Client: The target is the SCP2 domain-containing protein from Alphaproteobacteria, and the binder is a nanobody. Both chains are numbered sequentially.
Target sequence: MRQTEIVTATDLLLAAAAGAFRKPFGAVLKIAPEGAPAIFVDGRTDPCAVAHSPPGGAPPVCVWRAGADTLLRIFQGGRALESAYLSGRLKISGDMSVMARLILESSP
Starting nanobody, the first reference: QVQLQESGGGLVQAGGSLRLSCAASGSISRNSLMTWYRQAPGKQREWVATMDNDGDTDYASSVEGRFTLSRDNAKNTVYLQMNSLKPEDTAVYYCNLAGVTGQYWGQGTQVTVSS

Predicted structure:
Amino acid sequence: MRQTEIVTATDLLLAAAAGAFRKPFGAVLKIAPEGAPAIFVDGRTDPCAVAHSPPGGAPPVCVWRAGADTLLRIFQGGRALESAYLSGRLKISGDMSVMARLILESSP
Amino acid sequence: QVQLQESGGGLVQAGGSLRLSCAASGSISRNSLMTWYRQAPGKQREWVATMDNDGDTDYASSVEGRFTLSRDNAKNTVYLQMNSLKPEDTAVYYCNLAGVTGQYWGQGTQVTVSS
Repeated sequence: MRQTEIVTATDLLLAAAAGAFRKPFGAVLKIAPEGAPAIFVDGRTDPCAVAHSPPGGAPPVCVWRAGADTLLRIFQGGRALESAYLSGRLKISGDMSVMARLILESSP
Repeated sequence: QVQLQESGGGLVQAGGSLRLSCAASGSISRNSLMTWYRQAPGKQREWVATMDNDGDTDYASSVEGRFTLSRDNAKNTVYLQMNSLKPEDTAVYYCNLAGVTGQYWGQGTQVTVSS
């Protein structure tokens, strides 16, 4: 697997996540796309910081697993998050109270 | 209801190894995260490593490549293998279980690395 291909696919998901996670939610969320590097959303800051490395000093307390297409739909907002979870396309581990605090926004 | 007990701490020379254990009693949900933290005197508690129920692991940059998480599901136990230990790794190590019903903490185990 070539470095350039990983960076390009990773950059697409990272940019979409950065657009969706605008509001703080008091925790670190790990997003684990199938077949791509993990994304960490530091929801303790305003705006949220999004990166491929865990934030310094803080573990993820909630983990999402889904396919890349499912995640991109979730990052568009609306009911896609609830739909993906109820259908099993999104699997969630850890502290579920994070889900009650999330507000996902469309990219401005 | 979950109770956690750490063990395996001790005194070791720099460059040495220790394996910490975190044994859980009670029912653990499949969606729980198991995290090791450490706290040195006078410092804030610091994240070390996290394992989810599927076995995926994440490590703090200060320990990546030196520490390895593993588990024995039959014993409800998570292990932290600590290799190439440095004096900076000296701390009380705590395990934490985070899940639907909240968080549970162990009592901690002391690790001391002499130069």
Every structure and outcome we discuss is a computer prediction, judged at the modelled interface; none is a measurement. Round one puts glutamine in place of Thr57, in the binder's CDR2. Does that mutation improve complementarity at the interface with the target?

Consultant: No, predicted binding is unchanged. Thr57 has no lasting contact with the target, and neither does the glutamine. A longer polar side chain probably changes little where it meets nothing. The reference stays as it was.

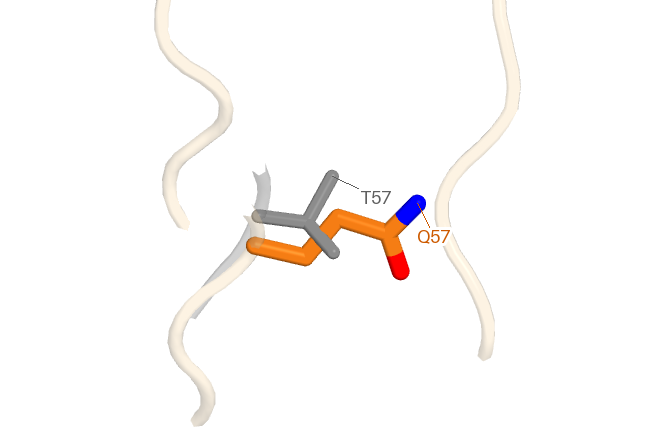
Glutamine in place of Thr57 on the binder, with the old side chain gray and the new one orange; no target residue, which would be blue, is close enough to be drawn. These views use one predicted model apiece and draw its polar contacts as dashes; some don't hold up in repeat predictions, and the text doesn't count them.

Client: Next is CDR1 of the binder: tyrosine in place of Asn31. Would that variant be preferred over the reference for engaging the target?

Consultant: No; neither is predicted to bind better. Asn31 rests against the target's Ser93, and its backbone hydrogen-bonds with the backbone of the target's Gly94. Tyrosine keeps both contacts. The hydrogen bond doesn't use the side chain, which may be why the swap matters so little. The reference is kept.

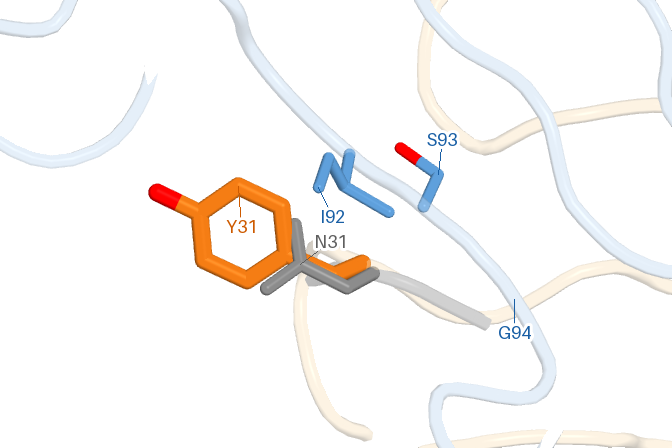
Tyrosine in place of Asn31 on the binder, near the target's Ile92, Ser93 and Gly94.

Client: Staying in CDR1, take aspartate in place of Thr35. With it, is binding to the target tightened or loosened?

Consultant: Loosened, by the look of the prediction, and by a large margin. Thr35 makes only a glancing contact with the target's Pro59. With aspartate, the model can't place the binder reliably, so there are no new contacts to read. A likely reason is that a negative charge sits poorly beside a nonpolar proline. The reference carries on unchanged.

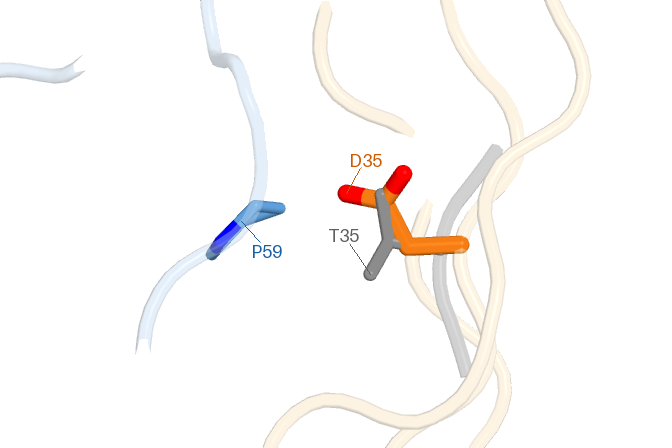
Aspartate in place of Thr35 on the binder, near the target's Pro59.

Client: Now CDR2, with glycine in place of Thr50. Does this variant enhance binding of the binder to the target?

Consultant: No, it is predicted to reduce binding severely. Thr50 only grazes the target's Pro59 and Pro60, and the glycine version has no dependable pose. Glycine removes the side chain and makes the backbone more flexible, which may disturb CDR2, but the slight contacts lost don't by themselves explain so big a drop. The reference still stands.

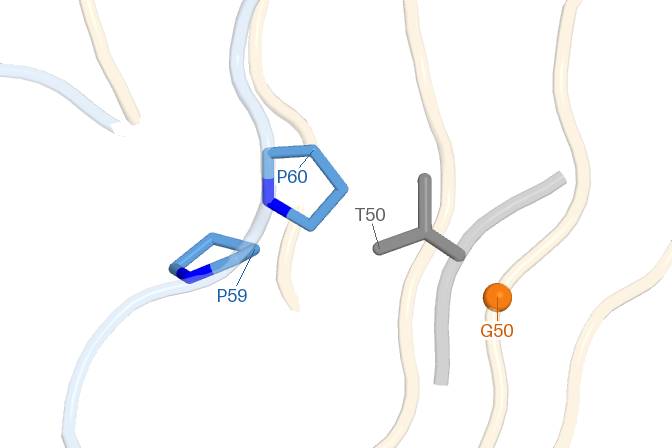
Glycine in place of Thr50 on the binder, near the target's Pro59 and Pro60.

Client: Further along CDR2, the mutation is glutamate in place of Asp58. Does it improve complementarity at the interface?

Consultant: No, predicted binding is unchanged. Asp58 forms a salt bridge with the target's Lys30 and also lies against Lys30 and Phe40. Glutamate keeps the salt bridge and the contact with Phe40. Both side chains are negative, so either can presumably answer the lysine's positive charge. Asp58 remains in the reference.

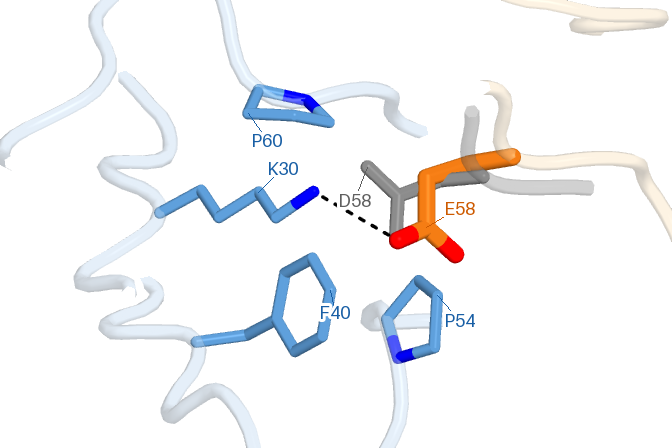
Glutamate in place of Asp58 on the binder, near the target's Lys30, Phe40, Pro54 and Pro60.

Client: Moving to CDR3, consider leucine in place of Ala98. Would this variant be preferred over the reference for engaging the target?

Consultant: Yes, it is predicted to bind far better. Ala98 has just a marginal contact with the target's Gly94. Leucine packs against Val61 and Asp95 instead. The probable gain is a larger nonpolar side chain covering Val61, which alanine is too small to do. Leu98 is carried forward, and the design containing it becomes the reference.

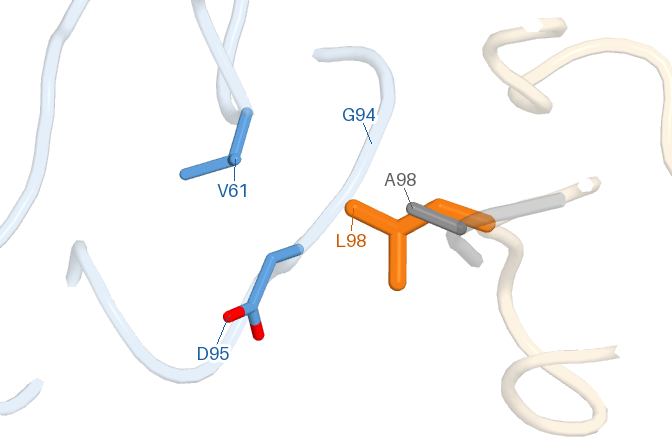
Leucine in place of Ala98 on the binder, near the target's Val61, Gly94 and Asp95.

Client: With Leu98 in place, we return to CDR2 and try tryptophan in place of Asp58. Is binding to the target tightened or loosened?

Consultant: Loosened, going by the prediction, and heavily. Tryptophan gains a good deal: it packs on the target's Phe40, Pro54, Ala58, Pro59 and Pro60, and its side chain hydrogen-bonds to the backbone of Pro55 and Ala58. But the salt bridge with Lys30 is gone, and the binder's framework Trp47 no longer packs on Pro60. The new contacts apparently don't make up for the lost charge pair. Asp58 stays in the reference.

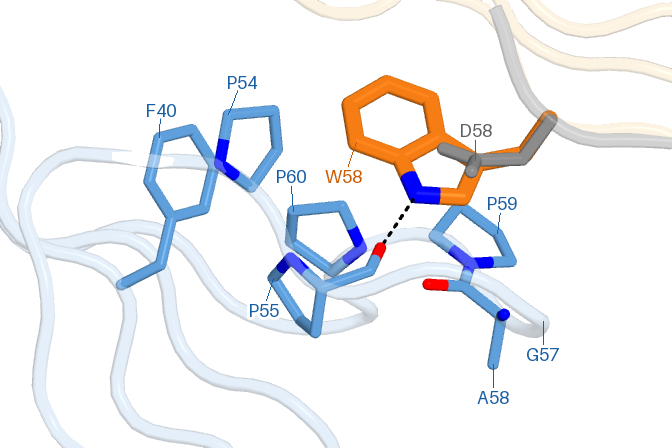
Tryptophan in place of Asp58, with the old binder laid onto the new pose, near the target's Phe40, Pro54, Pro55, Gly57, Ala58, Pro59 and Pro60.

Client: Also in CDR2, there is lysine in place of Asp54. Does this variant enhance binding of the binder to the target?

Consultant: No, it is predicted to reduce binding by a wide margin. Asp54 lies against the target's Arg65 and forms a salt bridge with it. Lysine brings a positive charge to a positive residue, so attraction probably turns into repulsion. No credible pose comes out for the variant, and its own contacts remain unknown. The reference keeps Asp54.

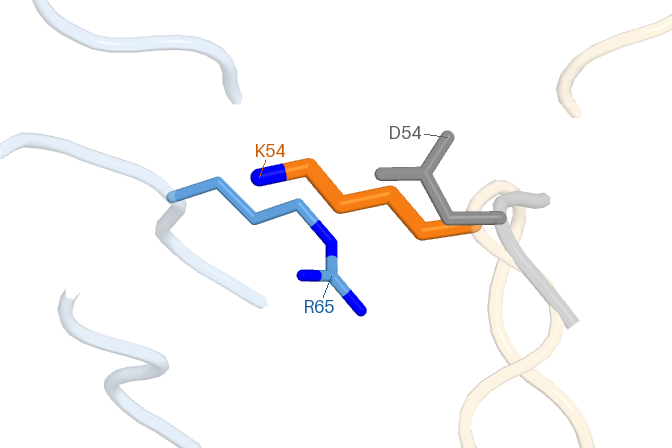
Lysine in place of Asp54, with the variant laid onto the earlier design's pose, near the target's Arg65.

Client: The same loop offers phenylalanine in place of Asp52. Does that improve complementarity at the interface with the target?

Consultant: No, predicted binding worsens, again by a lot. Asp52 is another salt-bridge partner of the target's Arg65. Phenylalanine has no charge to offer, which is the likeliest cause of the loss. The model doesn't settle on a position for this variant, so what the ring would touch can't be said. Asp52 stays.

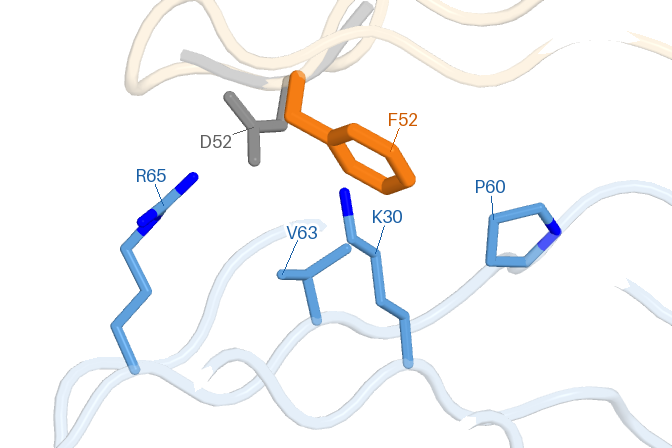
Phenylalanine in place of Asp52, with the variant laid onto the earlier design's pose, near the target's Lys30, Pro60, Val63 and Arg65.

Client: One more aspartate in CDR2: tryptophan in place of Asp56. Would the variant be preferred over the reference for engaging the target?

Consultant: No, the reference is predicted to bind much better. Asp56 also forms a salt bridge with the target's Arg65, and tryptophan, being uncharged, can't replace it. That lost charge pair is a plausible reason for the result, though without a dependable pose the variant's contacts stay unknown. The reference goes on with Asp56.

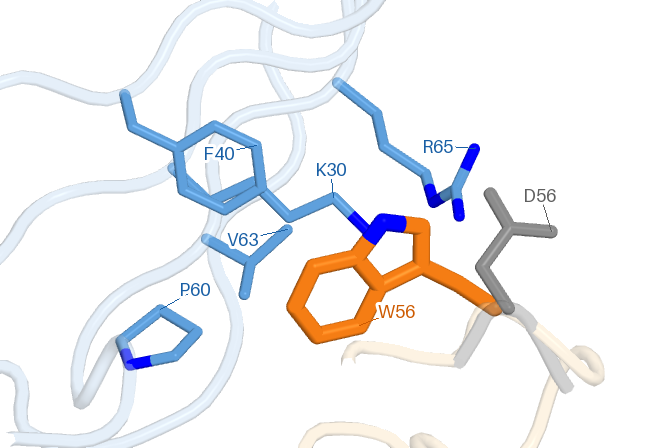
Tryptophan in place of Asp56, with the variant laid onto the earlier design's pose, near the target's Lys30, Phe40, Pro60, Val63 and Arg65.

Client: Between those aspartates sits Asn53. With leucine in its place, is binding tightened or loosened?

Consultant: Seemingly neither, according to the prediction. Asn53 just brushes the target's Ser93, and leucine makes no lasting contact at all. Giving up so slight a touch probably costs little, and a nonpolar side chain that meets nothing adds little. Asn53 remains in the reference.

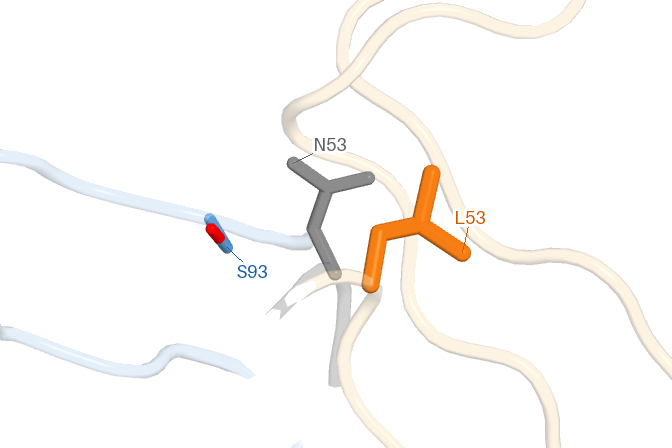
Leucine in place of Asn53 on the binder, near the target's Ser93.

Client: At the same position, the next mutation is proline in place of Asn53. Does it enhance binding of the binder to the target?

Consultant: Yes, it is predicted to enhance binding, by a plain margin. Where asparagine only brushes Ser93 on the target, proline packs against it. Leucine is nonpolar too and gains nothing here, so greasiness alone isn't the answer; proline's rigidity may help hold the contact. Pro53 joins Leu98 in the new reference.

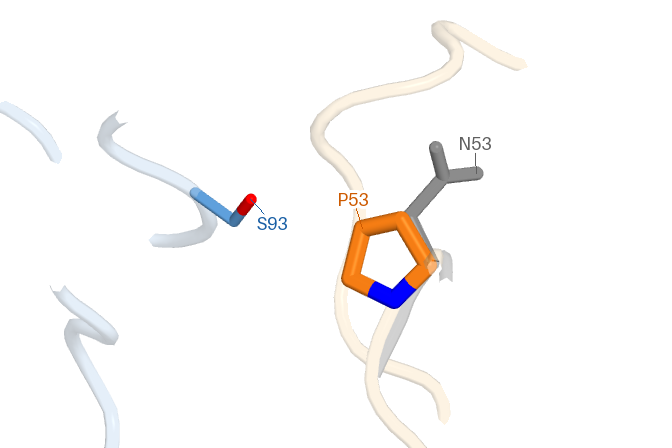
Proline in place of Asn53 on the binder, near the target's Ser93.

Client: Back in CDR1, we have threonine in place of Asn31. Does this mutation improve complementarity at the interface?

Consultant: No, predicted binding is unchanged. Threonine loses the packing on the target's Ser93 but keeps the backbone hydrogen bond with Gly94. Tyrosine, tried here earlier, also kept that bond and also made no difference. The side chain at this position seems to count for little. Asn31 stays in the reference.

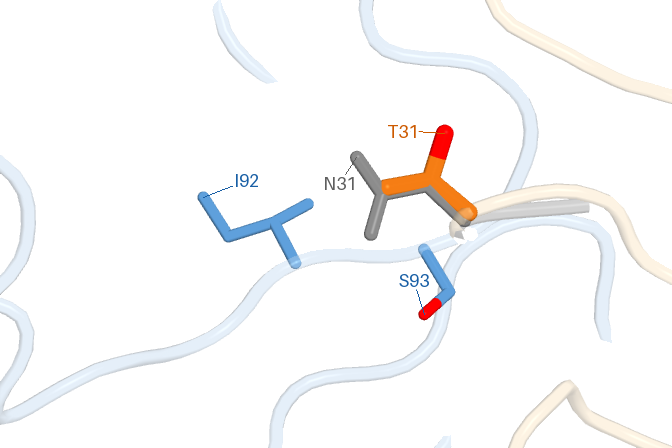
Threonine in place of Asn31 on the binder, near the target's Ile92 and Ser93.

Client: Its CDR1 neighbor Leu33 is next, replaced by isoleucine. Would that variant be preferred over the reference for engaging the target?

Consultant: No, the reference is predicted to bind better, by a clear step. Leu33 packs on the target's Val61, Val63, Ser93 and Gly94. Isoleucine holds on to Val61 and Gly94 but loses Val63 and Ser93. The two side chains are equally greasy and similar in size, so the difference probably lies in shape. Leu33 is retained.

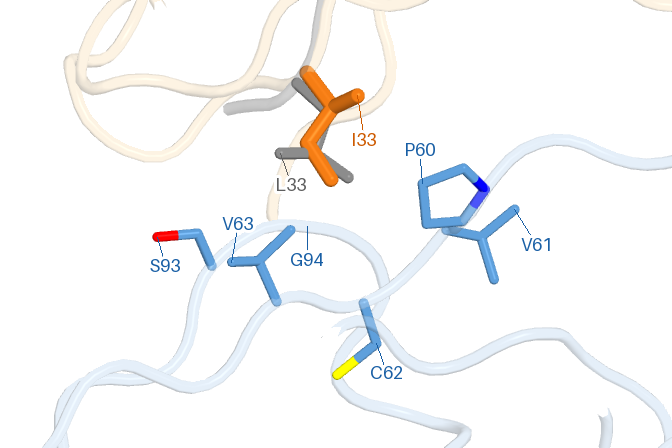
Isoleucine in place of Leu33 on the binder, near the target's Pro60, Val61, Cys62, Val63, Ser93 and Gly94.

Client: The same residue can also become tyrosine. With tyrosine in place of Leu33, is binding to the target tightened or loosened?

Consultant: Loosened, as far as the prediction shows, and drastically. Leucine's four packing partners are the ones just named, and the tyrosine variant has no pose firm enough to show which of them survive. Tyrosine is bulkier and carries a polar hydroxyl, so it may suit this largely nonpolar patch badly. The reference is untouched.

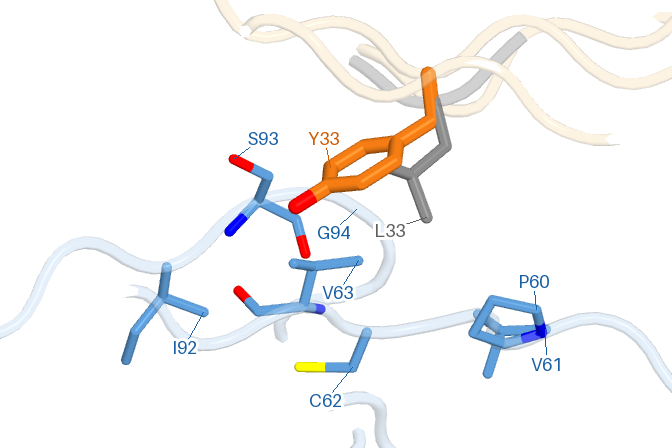
Tyrosine in place of Leu33, with the variant laid onto the earlier design's pose, near the target's Pro60, Val61, Cys62, Val63, Ile92, Ser93 and Gly94.

Client: In CDR3, arginine in place of Gly99 comes up. Does this variant enhance binding of the binder to the target?

Consultant: No, it is predicted to reduce binding, to a moderate degree. Gly99 has a faint contact with the target's Gly94, and arginine's is just as faint. Next door, the binder's Val100 even gains packing on the target's Met96. The contacts therefore don't explain the loss. Gly99 stays in the reference.

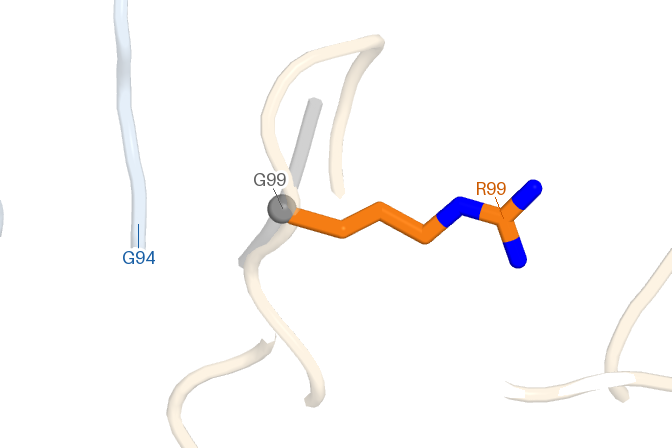
Arginine in place of Gly99 on the binder, near the target's Gly94.

Client: Leu33 comes around again, this time with valine in its place. Does that improve complementarity at the interface with the target?

Consultant: No, predicted binding worsens greatly. Valine still packs on the target's Gly94 but loses Val61, Val63 and Ser93. It is nonpolar like leucine but smaller, so it probably covers too little of the patch. Val100 on the binder picks up packing on Met96 here as well, and that doesn't rescue the design. Leu33 stays.

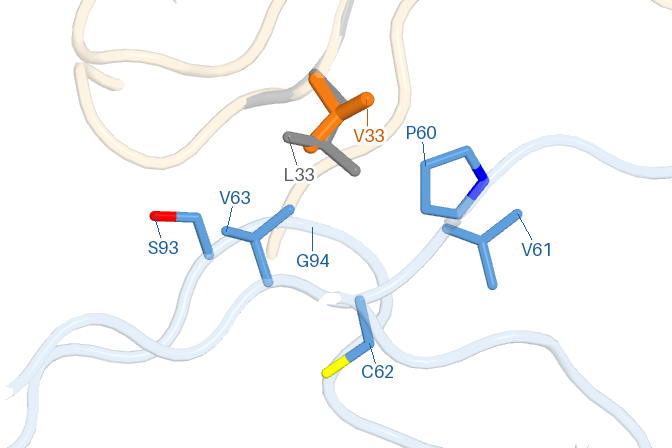
Valine in place of Leu33 on the binder, near the target's Pro60, Val61, Cys62, Val63, Ser93 and Gly94.

Client: Then Val100 itself, in CDR3, with phenylalanine in its place. Would this variant be preferred over the reference for engaging the target?

Consultant: Yes, it is predicted to bind better, by a plain margin. In the reference, Val100 makes only light contact with the target's Gly94 and Met96. Phenylalanine packs on Ile92, Ser93 and Met96, and the residue's backbone now hydrogen-bonds with the backbone of Gly94 and Met96. The larger nonpolar ring likely accounts for the wider packing. Phe100 is carried forward with Leu98 and Pro53.

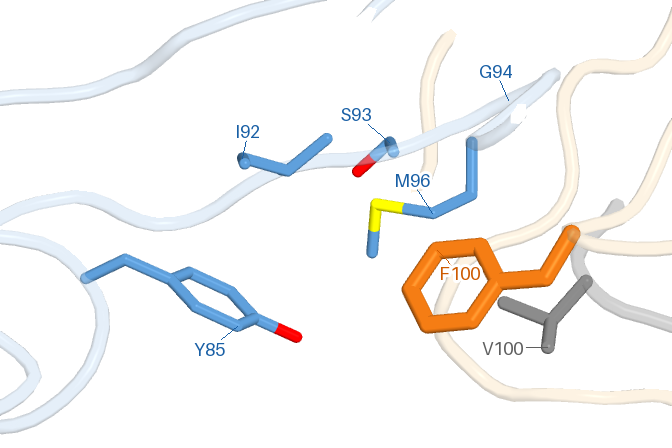
Phenylalanine in place of Val100 on the binder, near the target's Tyr85, Ile92, Ser93, Gly94 and Met96.

Client: Which design stands as the overall best, and how does it compare with the start?

Consultant: It is the starting nanobody with three mutations, Pro53, Leu98 and Phe100, and it is predicted to bind far better than the start.
Final nanobody: QVQLQESGGGLVQAGGSLRLSCAASGSISRNSLMTWYRQAPGKQREWVATMDPDGDTDYASSVEGRFTLSRDNAKNTVYLQMNSLKPEDTAVYYCNLLGFTGQYWGQGTQVTVSS

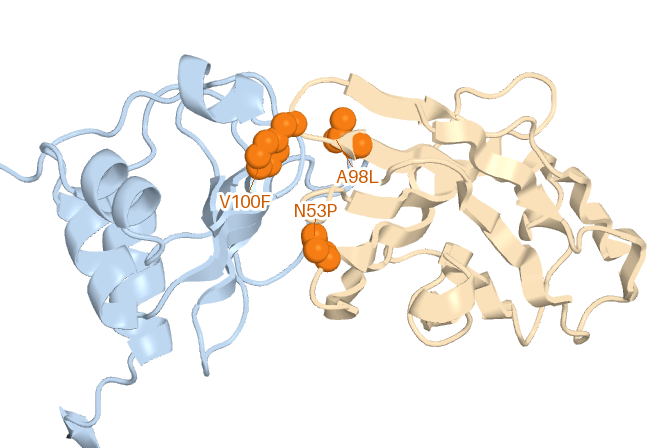
The whole final complex, with the target pale blue, the binder pale orange and the side chains that differ from the start shown as orange spheres.

Client: What, then, does this target want from a binder?

Consultant: The predictions favor negative charge in CDR2, facing the target's two basic residues. Asp52, Asp54 and Asp56 all pair with Arg65, and the replacements tried, whether uncharged or positive, are heavily penalized. Asp58 pairs with Lys30; glutamate serves equally well there, while tryptophan fails despite many new contacts.

They also favor well-fitted nonpolar side chains around Val61, Val63 and the stretch from Ile92 to Asp95. Position 33 wants leucine specifically: isoleucine, valine and tyrosine all do worse. Position 98 gains from leucine over alanine, and position 100 from phenylalanine over valine. At position 53, proline helps where leucine doesn't. In the framework, Trp47 packs on the target's Pro54, Ala58, Pro59 and Pro60, though no mutation tests it.

Some positions are tolerant. Asn31 can change because its backbone makes the lasting bond, and Thr57 touches nothing. Others are sensitive for reasons the contacts leave unclear: aspartate at 35, glycine at 50 and arginine at 99 are best avoided. The broader caution is that extra contacts don't guarantee a better prediction, least of all when they cost a salt bridge.